# Tuning a nanobody against a phage tail assembly protein

The starting design is a 117-residue nanobody (VHH) directed at a phage tail assembly protein from Enterobacteriaceae, or possibly one domain of it. All structures here are computer models, and their binding effects are predicted rather than measured.

Target: MAQDYHHGVRVVEINEGKRGKTEIAEIVLRKPQSGALRGTRLQAIMDMDVGAMMTIIPRISTPALTAQEMAEMDPADLTALSVEVVTFLLKKSVLAGLPTA

Starting nanobody: QVQLVESGGGLVQAGGSLRLSCAASGIIFEDYLMAWYRQDPGKQRALVARILDDGQIKYDDSVKGRFTISRDNAKNTVHLQMNSLKPEDTAVYYCNARNIYRDIAYWGQGTQVTVSS

In silico complex, binder last:
């Protein structure tokens, strides 16, 4: 995967996305602000914990995915979205972690 | 009132070039993903190129190397430079603006591109 770390927005292709009879082919993800992370643990996000991802992705997606849509999501699509969430945080974590090594 | 106004379409010989322009008004341009779609008779609109607010670009494979999308945030415009045109590129081309934060999108009225052999 070519890592083109766009600073605020990613567009993620969804292969099995549906809303009623309409297919959802692409989801826009925005870089989360700290408020979007509330109720989750940073480590759980970095571990790609499914519960953490089901919490944060609806807050930062367009369209805003519902809890039902998250629960019924194809695991490959959830993984694609989750990788982008982690990627938003990895840039900050990499920069913040450099002096401690 | 939101308006997307396309221009630059027309008739051109195969191998020629056209430059499509889309002028946007009534939106905060930087909040929108801008794209060009095409529509063939009897088909759904298909993505040709998309450019994000930060410059990230996606092209349909059939136009890579021939078409270039660009945006000018100061002028609220998006352009599609279409080079090495083929008869298969004949379609109505639409400008599209998709909001990053809200599930809202706008379309222009379309501009006809016709490439003769």
């Amino acid at each position: 995967m070519a890592q083109d770390y766009h600073h605020g927005v990613r567009v993620v292709e969804i292969n099995e996305g549906k809303r009623g009879k309409t297919e959802i082919a692409e989801i826009v993800l925005r870089k989360p602000q700290s408020g979007a992370l509330r109720g989750t643990r940073l480590q759980a996000i970095m571990d790609m914990d499914v519960g953490a991802m089901m919490t944060i992705i609806p807050r930062i997606s367009t369209p805003a995915l519902t809890a039902q849509e998250m629960a019924e999501m194809d695991p490959a699509d959830l993984t694609a979205l989750s990788v982008e969430v982690v990627t938003f945080l990895l840039k900050k974590s990499v920069l913040a972690g450099l002096p401690t090594a | 009132q939101v308006q997307l106004v396309e221009s630059g379409g027309g008739l051109v010989q195969a191998g020629g070039s056209l430059r499509l322009s889309c002028a946007a008004s009534g939106i905060i341009f930087e909040d929108y993903l801008m794209a060009w779609y095409r529509q063939d008779p009897g088909k759904q609109r298909a993505l040709v190129a998309r450019i994000l607010d930060d410059g990230q670009i996606k092209y349909d494979d059939s136009v890579k190397g021939r078409f270039t999308i660009s945006r000018d945030n100061a002028k609220n415009t998006v352009h599609l430079q279409m080079n090495s045109l083929k008869p298969e590129d004949t379609a109505v081309y639409y400008c599209n603006a998709r909001n990053i934060y809200r599930d809202i999108a706008y379309w222009g009225q379309g501009t006809q591109v016709t490439v003769s052999s």

Numbering runs sequentially along each chain, not by an antibody scheme. From CDR2, Arg50 forms a salt bridge with target Glu26, and Lys58 with target Glu13 and Glu26. Nearby, binder Leu52 rests on target Val11, and Asp54 on target His6.

From CDR3, Arg98 hydrogen-bonds to the backbone of target Glu26. Binder Ile100 lies against target Val9 and Arg30, with backbone hydrogen bonds to Arg30 and Thr62. Binder Tyr101 also meets those two residues, and Asp103 leans on target Pro63.

Each candidate is built on the working design, the best so far, and compared with it.

## 1. Asp103Leu

With Asp103Leu, the binder is predicted to bind much less tightly. The aspartate rests against target Pro63, which might seem to suit leucine, yet the variant finds no reliable placement. The lost charge may matter.

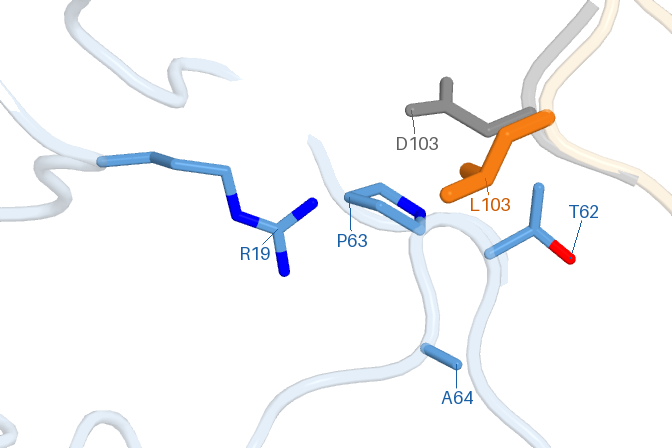
Asp103Leu overlaid on the earlier pose near target Arg19, Thr62 and Pro63, with the old side chain gray, the new one orange and target residues blue. The close-ups each come from a single predicted structure, whose polar contacts are dashed; the text follows the consensus of the predictions, so the two can differ.

## 2. Arg98Pro

The Arg98Pro variant comes out far weaker than the working design in the model. No convincing complex forms. Proline cannot replace arginine's hydrogen bond to the target Glu26 backbone, and it may also distort CDR3.

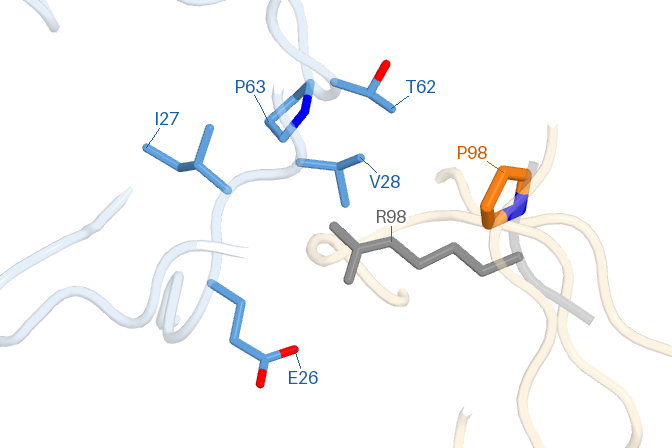
Arg98Pro with target Glu26, Val28, Thr62 and Pro63.

## 3. Leu52Gly + Asp103Lys

On this prediction, Leu52Gly + Asp103Lys would make binding much weaker. Glycine removes the side chain covering target Val11, while lysine reverses the charge beside target Pro63. Either could account for the uncertain pose.

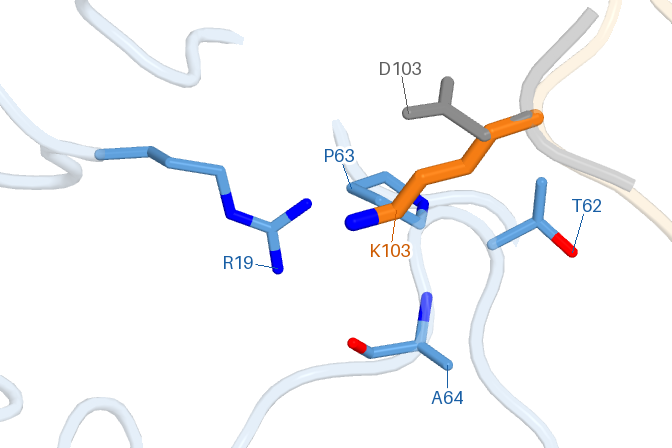
Asp103Lys overlaid on the earlier pose near target Arg19, Thr62 and Pro63.

## 4. Tyr101Pro

With Tyr101Pro, modelled binding drops sharply and the binder has no settled position. The tyrosine lies against target Arg30 and makes a backbone hydrogen bond to target Thr62. Proline lacks both the aromatic ring and a backbone NH, so it could disturb both contacts.

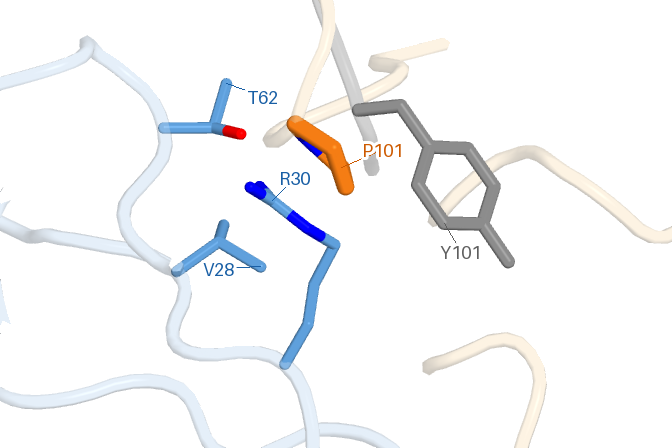
Tyr101Pro overlaid on the earlier pose near target Val28, Arg30 and Thr62.

## 5. Tyr101Gly

Against the working design, Tyr101Gly is computed to bind far more weakly, again without a dependable pose. Glycine keeps the backbone NH, so that alone seems insufficient. The tyrosine probably contributes by covering target Arg30 or by shaping the loop.

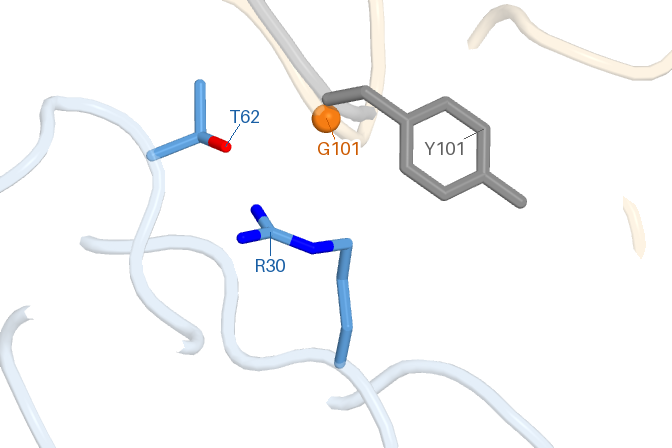
Tyr101Gly overlaid on the earlier pose near target Arg30 and Thr62.

## 6. Gln56Leu + Asp103Gln

Gln56Leu + Asp103Gln would, by prediction, weaken binding greatly. Binder Gln56 only grazes target Val9, and the glutamine at 103 stays polar but loses the charge. The model cannot place this variant reliably, and the two effects cannot be separated.

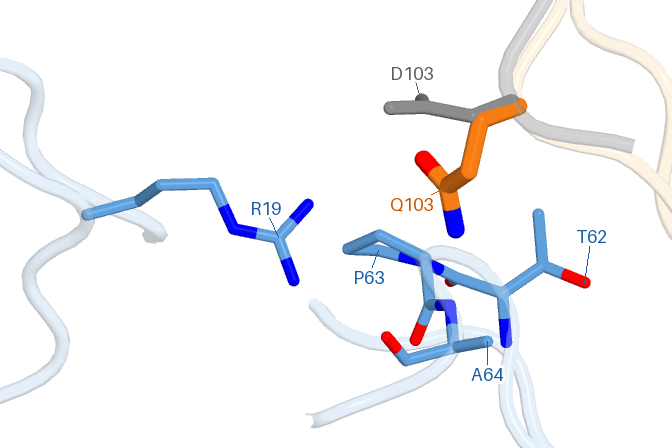
Asp103Gln overlaid on the earlier pose near target Arg19, Thr62 and Pro63.

## 7. Asp103Glu

With Asp103Glu, the modelled binder holds about as tightly as before. Glutamate keeps the contact with target Pro63 and forms a salt bridge with target Arg19, while binder Arg50 picks up target Val11. These additions bring no clear gain, so Asp103 stays. Still, the tolerance of glutamate, unlike leucine, suggests this position wants an acid.

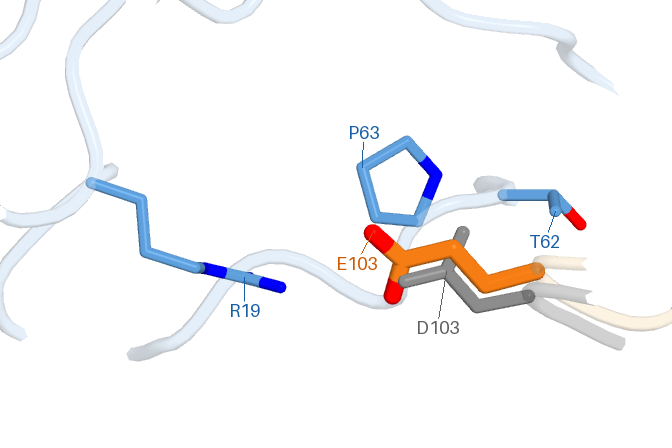
Asp103Glu with target Arg19, Thr62 and Pro63.

## 8. Lys58Arg + Ile100Leu

The Lys58Arg + Ile100Leu variant is predicted to bind tighter, and it becomes the working design. Arg58 keeps the salt bridge to target Glu26, lies against Glu13 without lysine's bridge to it, and hydrogen-bonds to the target Ala25 backbone. Leu100 trades isoleucine's contacts for target Val28.

The pose shifts, bringing framework Gln44 against target Lys18, Lys21 and Thr22, while binder Tyr101 loses target Arg30 and Thr62. Arginine's broad charged group and leucine's different branching could both help, but neither is tested alone.

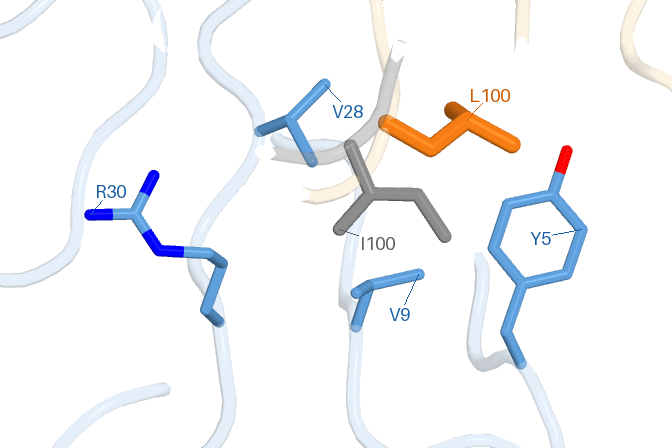
Ile100Leu with target Tyr5, Val9, Val28 and Arg30.

## 9. Gln56Ser + Arg98Tyr

On this prediction, Gln56Ser + Arg98Tyr would make binding far weaker, with no well-defined complex. Binder Gln56 only brushes target Tyr5 here, whereas Arg98 bonds to the target Glu26 backbone and rests on Thr62 and Pro63. Losing arginine is the likelier cause, although the pairing leaves that open.

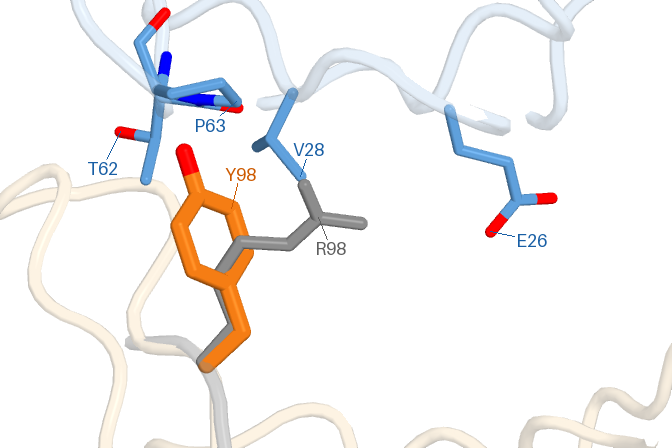
Arg98Tyr overlaid on the earlier pose near target Glu26, Val28, Thr62 and Pro63.

## 10. Asp54Trp

With Asp54Trp, predicted binding is essentially unchanged. The aspartate hardly reaches target Tyr5, while the indole lies against target His6 and Val9. There is apparently room for a large ring but little reward for it, and the swap is not kept.

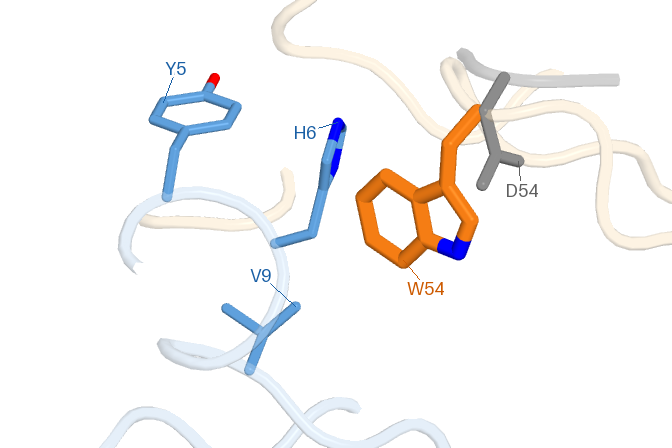
Asp54Trp with target Tyr5, His6 and Val9.

## 11. Arg50Tyr

The Arg50Tyr variant is far weaker than the working design in the model, and its placement is uncertain. Arg50 both lies against target Glu26 and pairs with its charge. Tyrosine offers bulk but no positive charge, which suggests the salt bridge is an anchor.

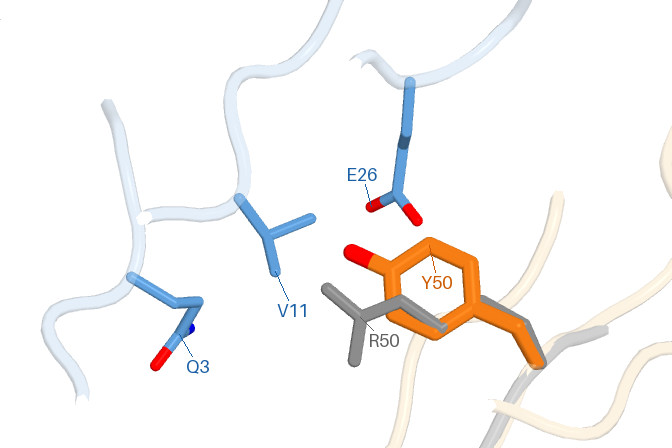
Arg50Tyr overlaid on the earlier pose near target Gln3, Val11 and Glu26.

## 12. Asp53Trp + Arg58Asn

Asp53Trp + Arg58Asn is expected to weaken binding severely. Tryptophan replaces a small hydrogen-bonding partner of target Tyr5, and short, neutral asparagine cannot reproduce arginine's salt bridge to target Glu26. No credible pose remains, and either swap could be responsible.

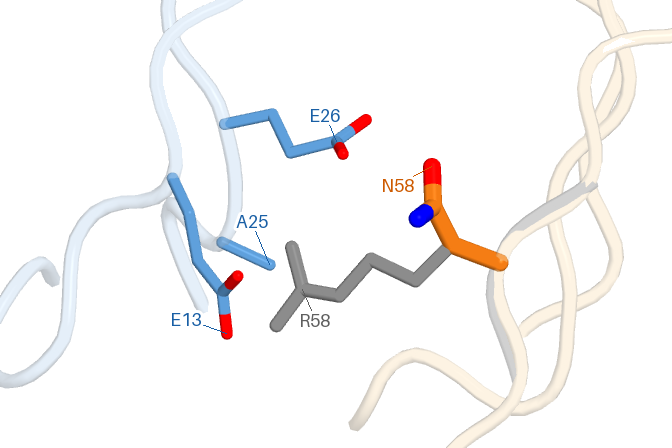
Arg58Asn overlaid on the earlier pose near target Glu13, Ala25 and Glu26.

## 13. Asp54Tyr

With Asp54Tyr, the binder is predicted to bind less tightly. Aspartate's faint contact with target Tyr5 gives way to a ring against target His6, and binder Tyr101 gains target His7. These contacts do not explain why tyrosine costs something when tryptophan does not.

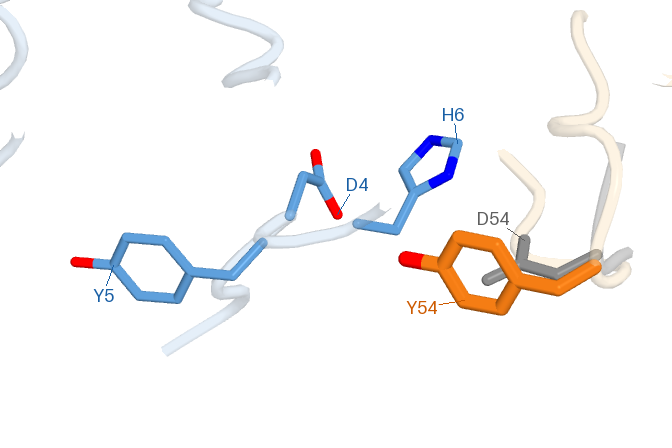
Asp54Tyr with target Asp4, Tyr5 and His6.

## 14. Gly55Ser

The Gly55Ser variant binds tighter in the model and is carried forward. Glycine has no consistent contact, whereas serine sits against target Tyr5. The pose shifts again: binder Gln44 leaves the target, Leu33 and Arg50 meet target Val11, and Leu52 gains target Val9. The benefit may come from this better burial of the valines as much as from serine itself.

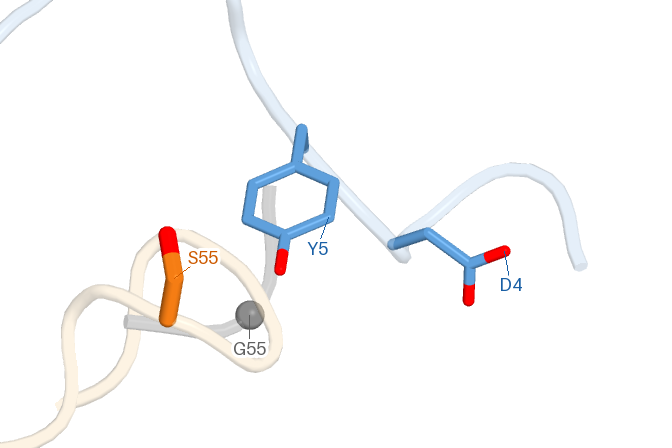
Gly55Ser near target Asp4 and Tyr5, with the old binder overlaid on the new pose.

## 15. Glu30Phe

On this prediction, Glu30Phe would make binding stronger, so it joins the working design. In CDR1, the glutamate only skims target His6. Phenylalanine lies against target Asp4 and His6 and makes a backbone hydrogen bond to His6, while binder Asp54 settles against target Tyr5. The ring plausibly supplies a broad contact surface while removing a negative charge near target Asp4.

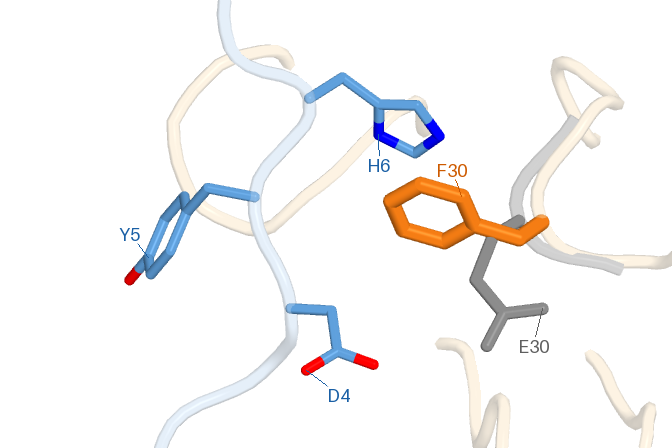
Glu30Phe with target Asp4, Tyr5 and His6.

## 16. Gln56Trp

With Gln56Trp, computed binding falls steeply. In the working design, Gln56 now hydrogen-bonds to the backbone of target Val9 and Val11 and lies along Arg10. An amide can both donate and accept bonds at a strand edge. A bulky indole cannot, which may be why no reliable pose emerges.

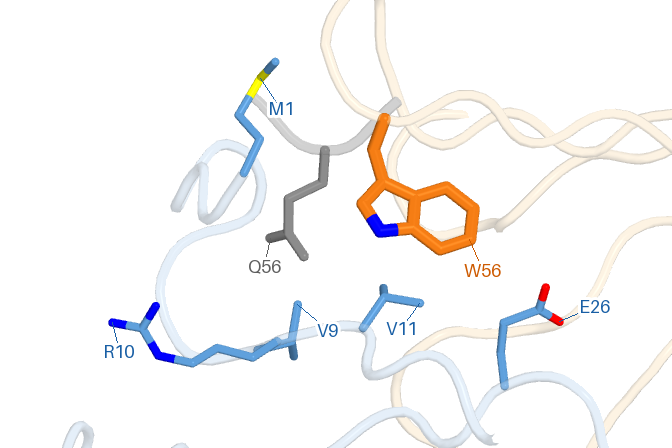
Gln56Trp with target Val9, Arg10 and Val11.

## 17. Gln56Lys

Compared with the working design, Gln56Lys is predicted to bind more weakly. Lysine bonds to the target His6 backbone instead of Val9 and Val11, and binder Leu52 loses target Val11. A flexible donor seems easier to accommodate than tryptophan, but it does not replace the amide.

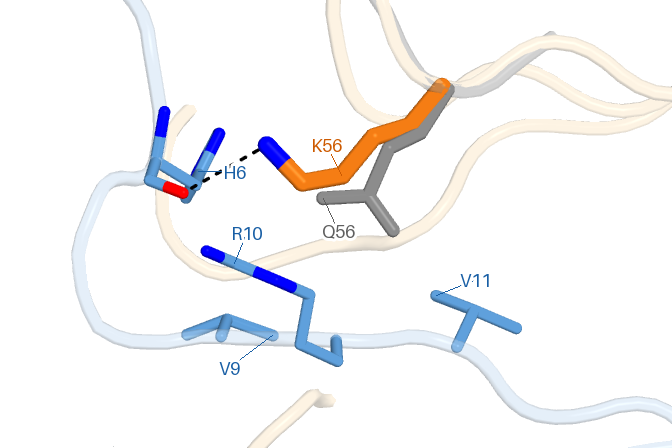
Gln56Lys with target His6, Val9, Arg10 and Val11.

## 18. Phe30Gln + Arg102Tyr

Phe30Gln + Arg102Tyr would, by the model, make binding weaker. Gln30 keeps the backbone hydrogen bond to target His6 but loses the ring's contacts with target Asp4 and His6. Binder position 102 stays at the fringe of target Thr62 with either residue. That points toward the lost phenylalanine, without isolating it.

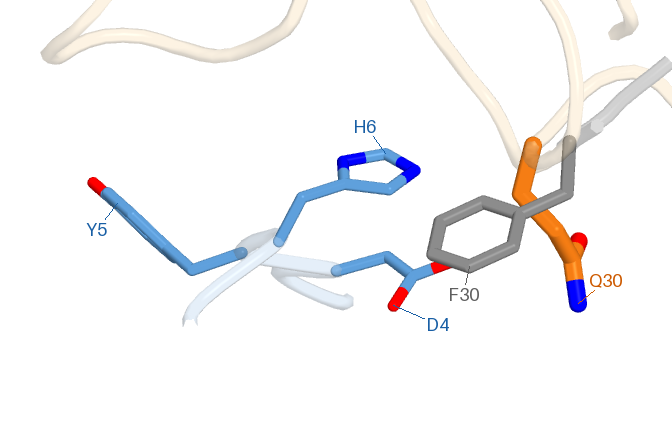
Phe30Gln with target Asp4, Tyr5 and His6.

## 19. Asp53Gln

With Asp53Gln, predicted binding is much weaker. Aspartate rests on target Tyr5 and bonds to the His6 backbone. Glutamine still touches both residues and bonds to His6, but the pose shifts and binder Phe30 loses its hold on target Asp4 and His6. Framework Gln44 meets target Glu23, and Arg45 meets target Lys21 and Thr22, apparently without compensating. The short aspartate probably helps hold this target loop where Phe30 can reach it.

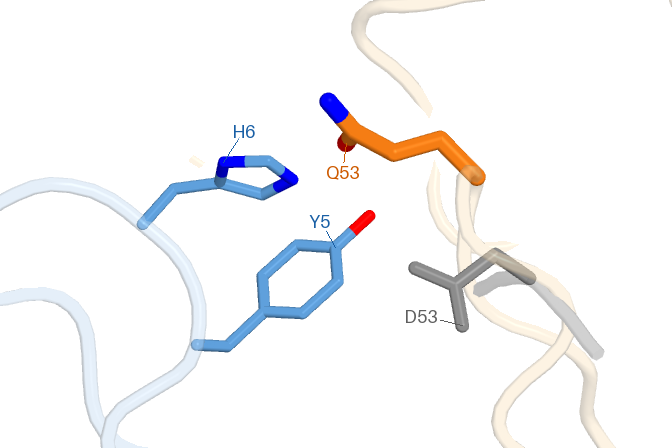
Asp53Gln near target Tyr5 and His6, with the old binder overlaid on the new pose.

## The final design and what the target wants

The best design overall is candidate 15, carrying Glu30Phe + Gly55Ser + Lys58Arg + Ile100Leu. It is predicted to bind far better than the start, with moderate confidence in the modelled interface.

Final nanobody: QVQLVESGGGLVQAGGSLRLSCAASGIIFFDYLMAWYRQDPGKQRALVARILDDSQIRYDDSVKGRFTISRDNAKNTVHLQMNSLKPEDTAVYYCNARNLYRDIAYWGQGTQVTVSS

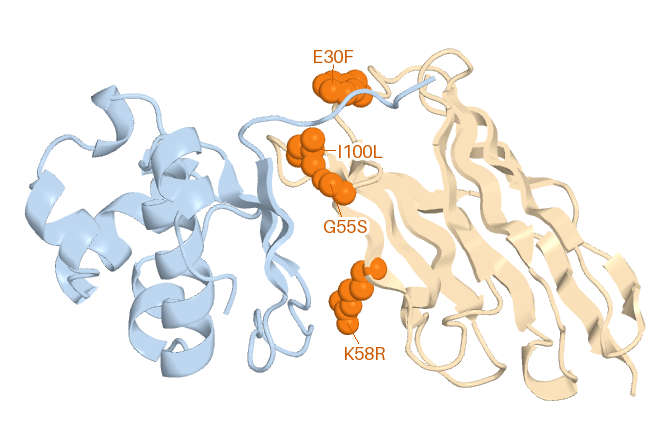
The final complex, with the target pale blue, the binder pale orange and side chains that differ from the start as orange spheres.

The predictions favor positive charge facing the target's acidic strand residues. Binder Arg50 and Arg58 form salt bridges with target Glu26, Arg58 also bridges to Glu13, and Arg98 bonds to the backbone of target Glu26 and Thr62. Target Val9, Val11 and Val28 take hydrophobic cover from binder Leu33, Leu52 and Leu100, while the amide of Gln56 satisfies the adjoining strand backbone.

Along the target's N-terminal loop, the models favor a ring at binder position 30, a short acid at 53 and serine at 55. In CDR3, they favor keeping Tyr101 against target Arg30, and an acid at 103, where the final design's aspartate pairs with target Arg19.

They argue against proline at binder positions 98 and 101, glycine at 101, uncharged replacements at 50 and 103, a longer side chain at 53, and tryptophan or lysine at 56. Aromatic bulk at 54 brings no predicted benefit, even though it adds contacts.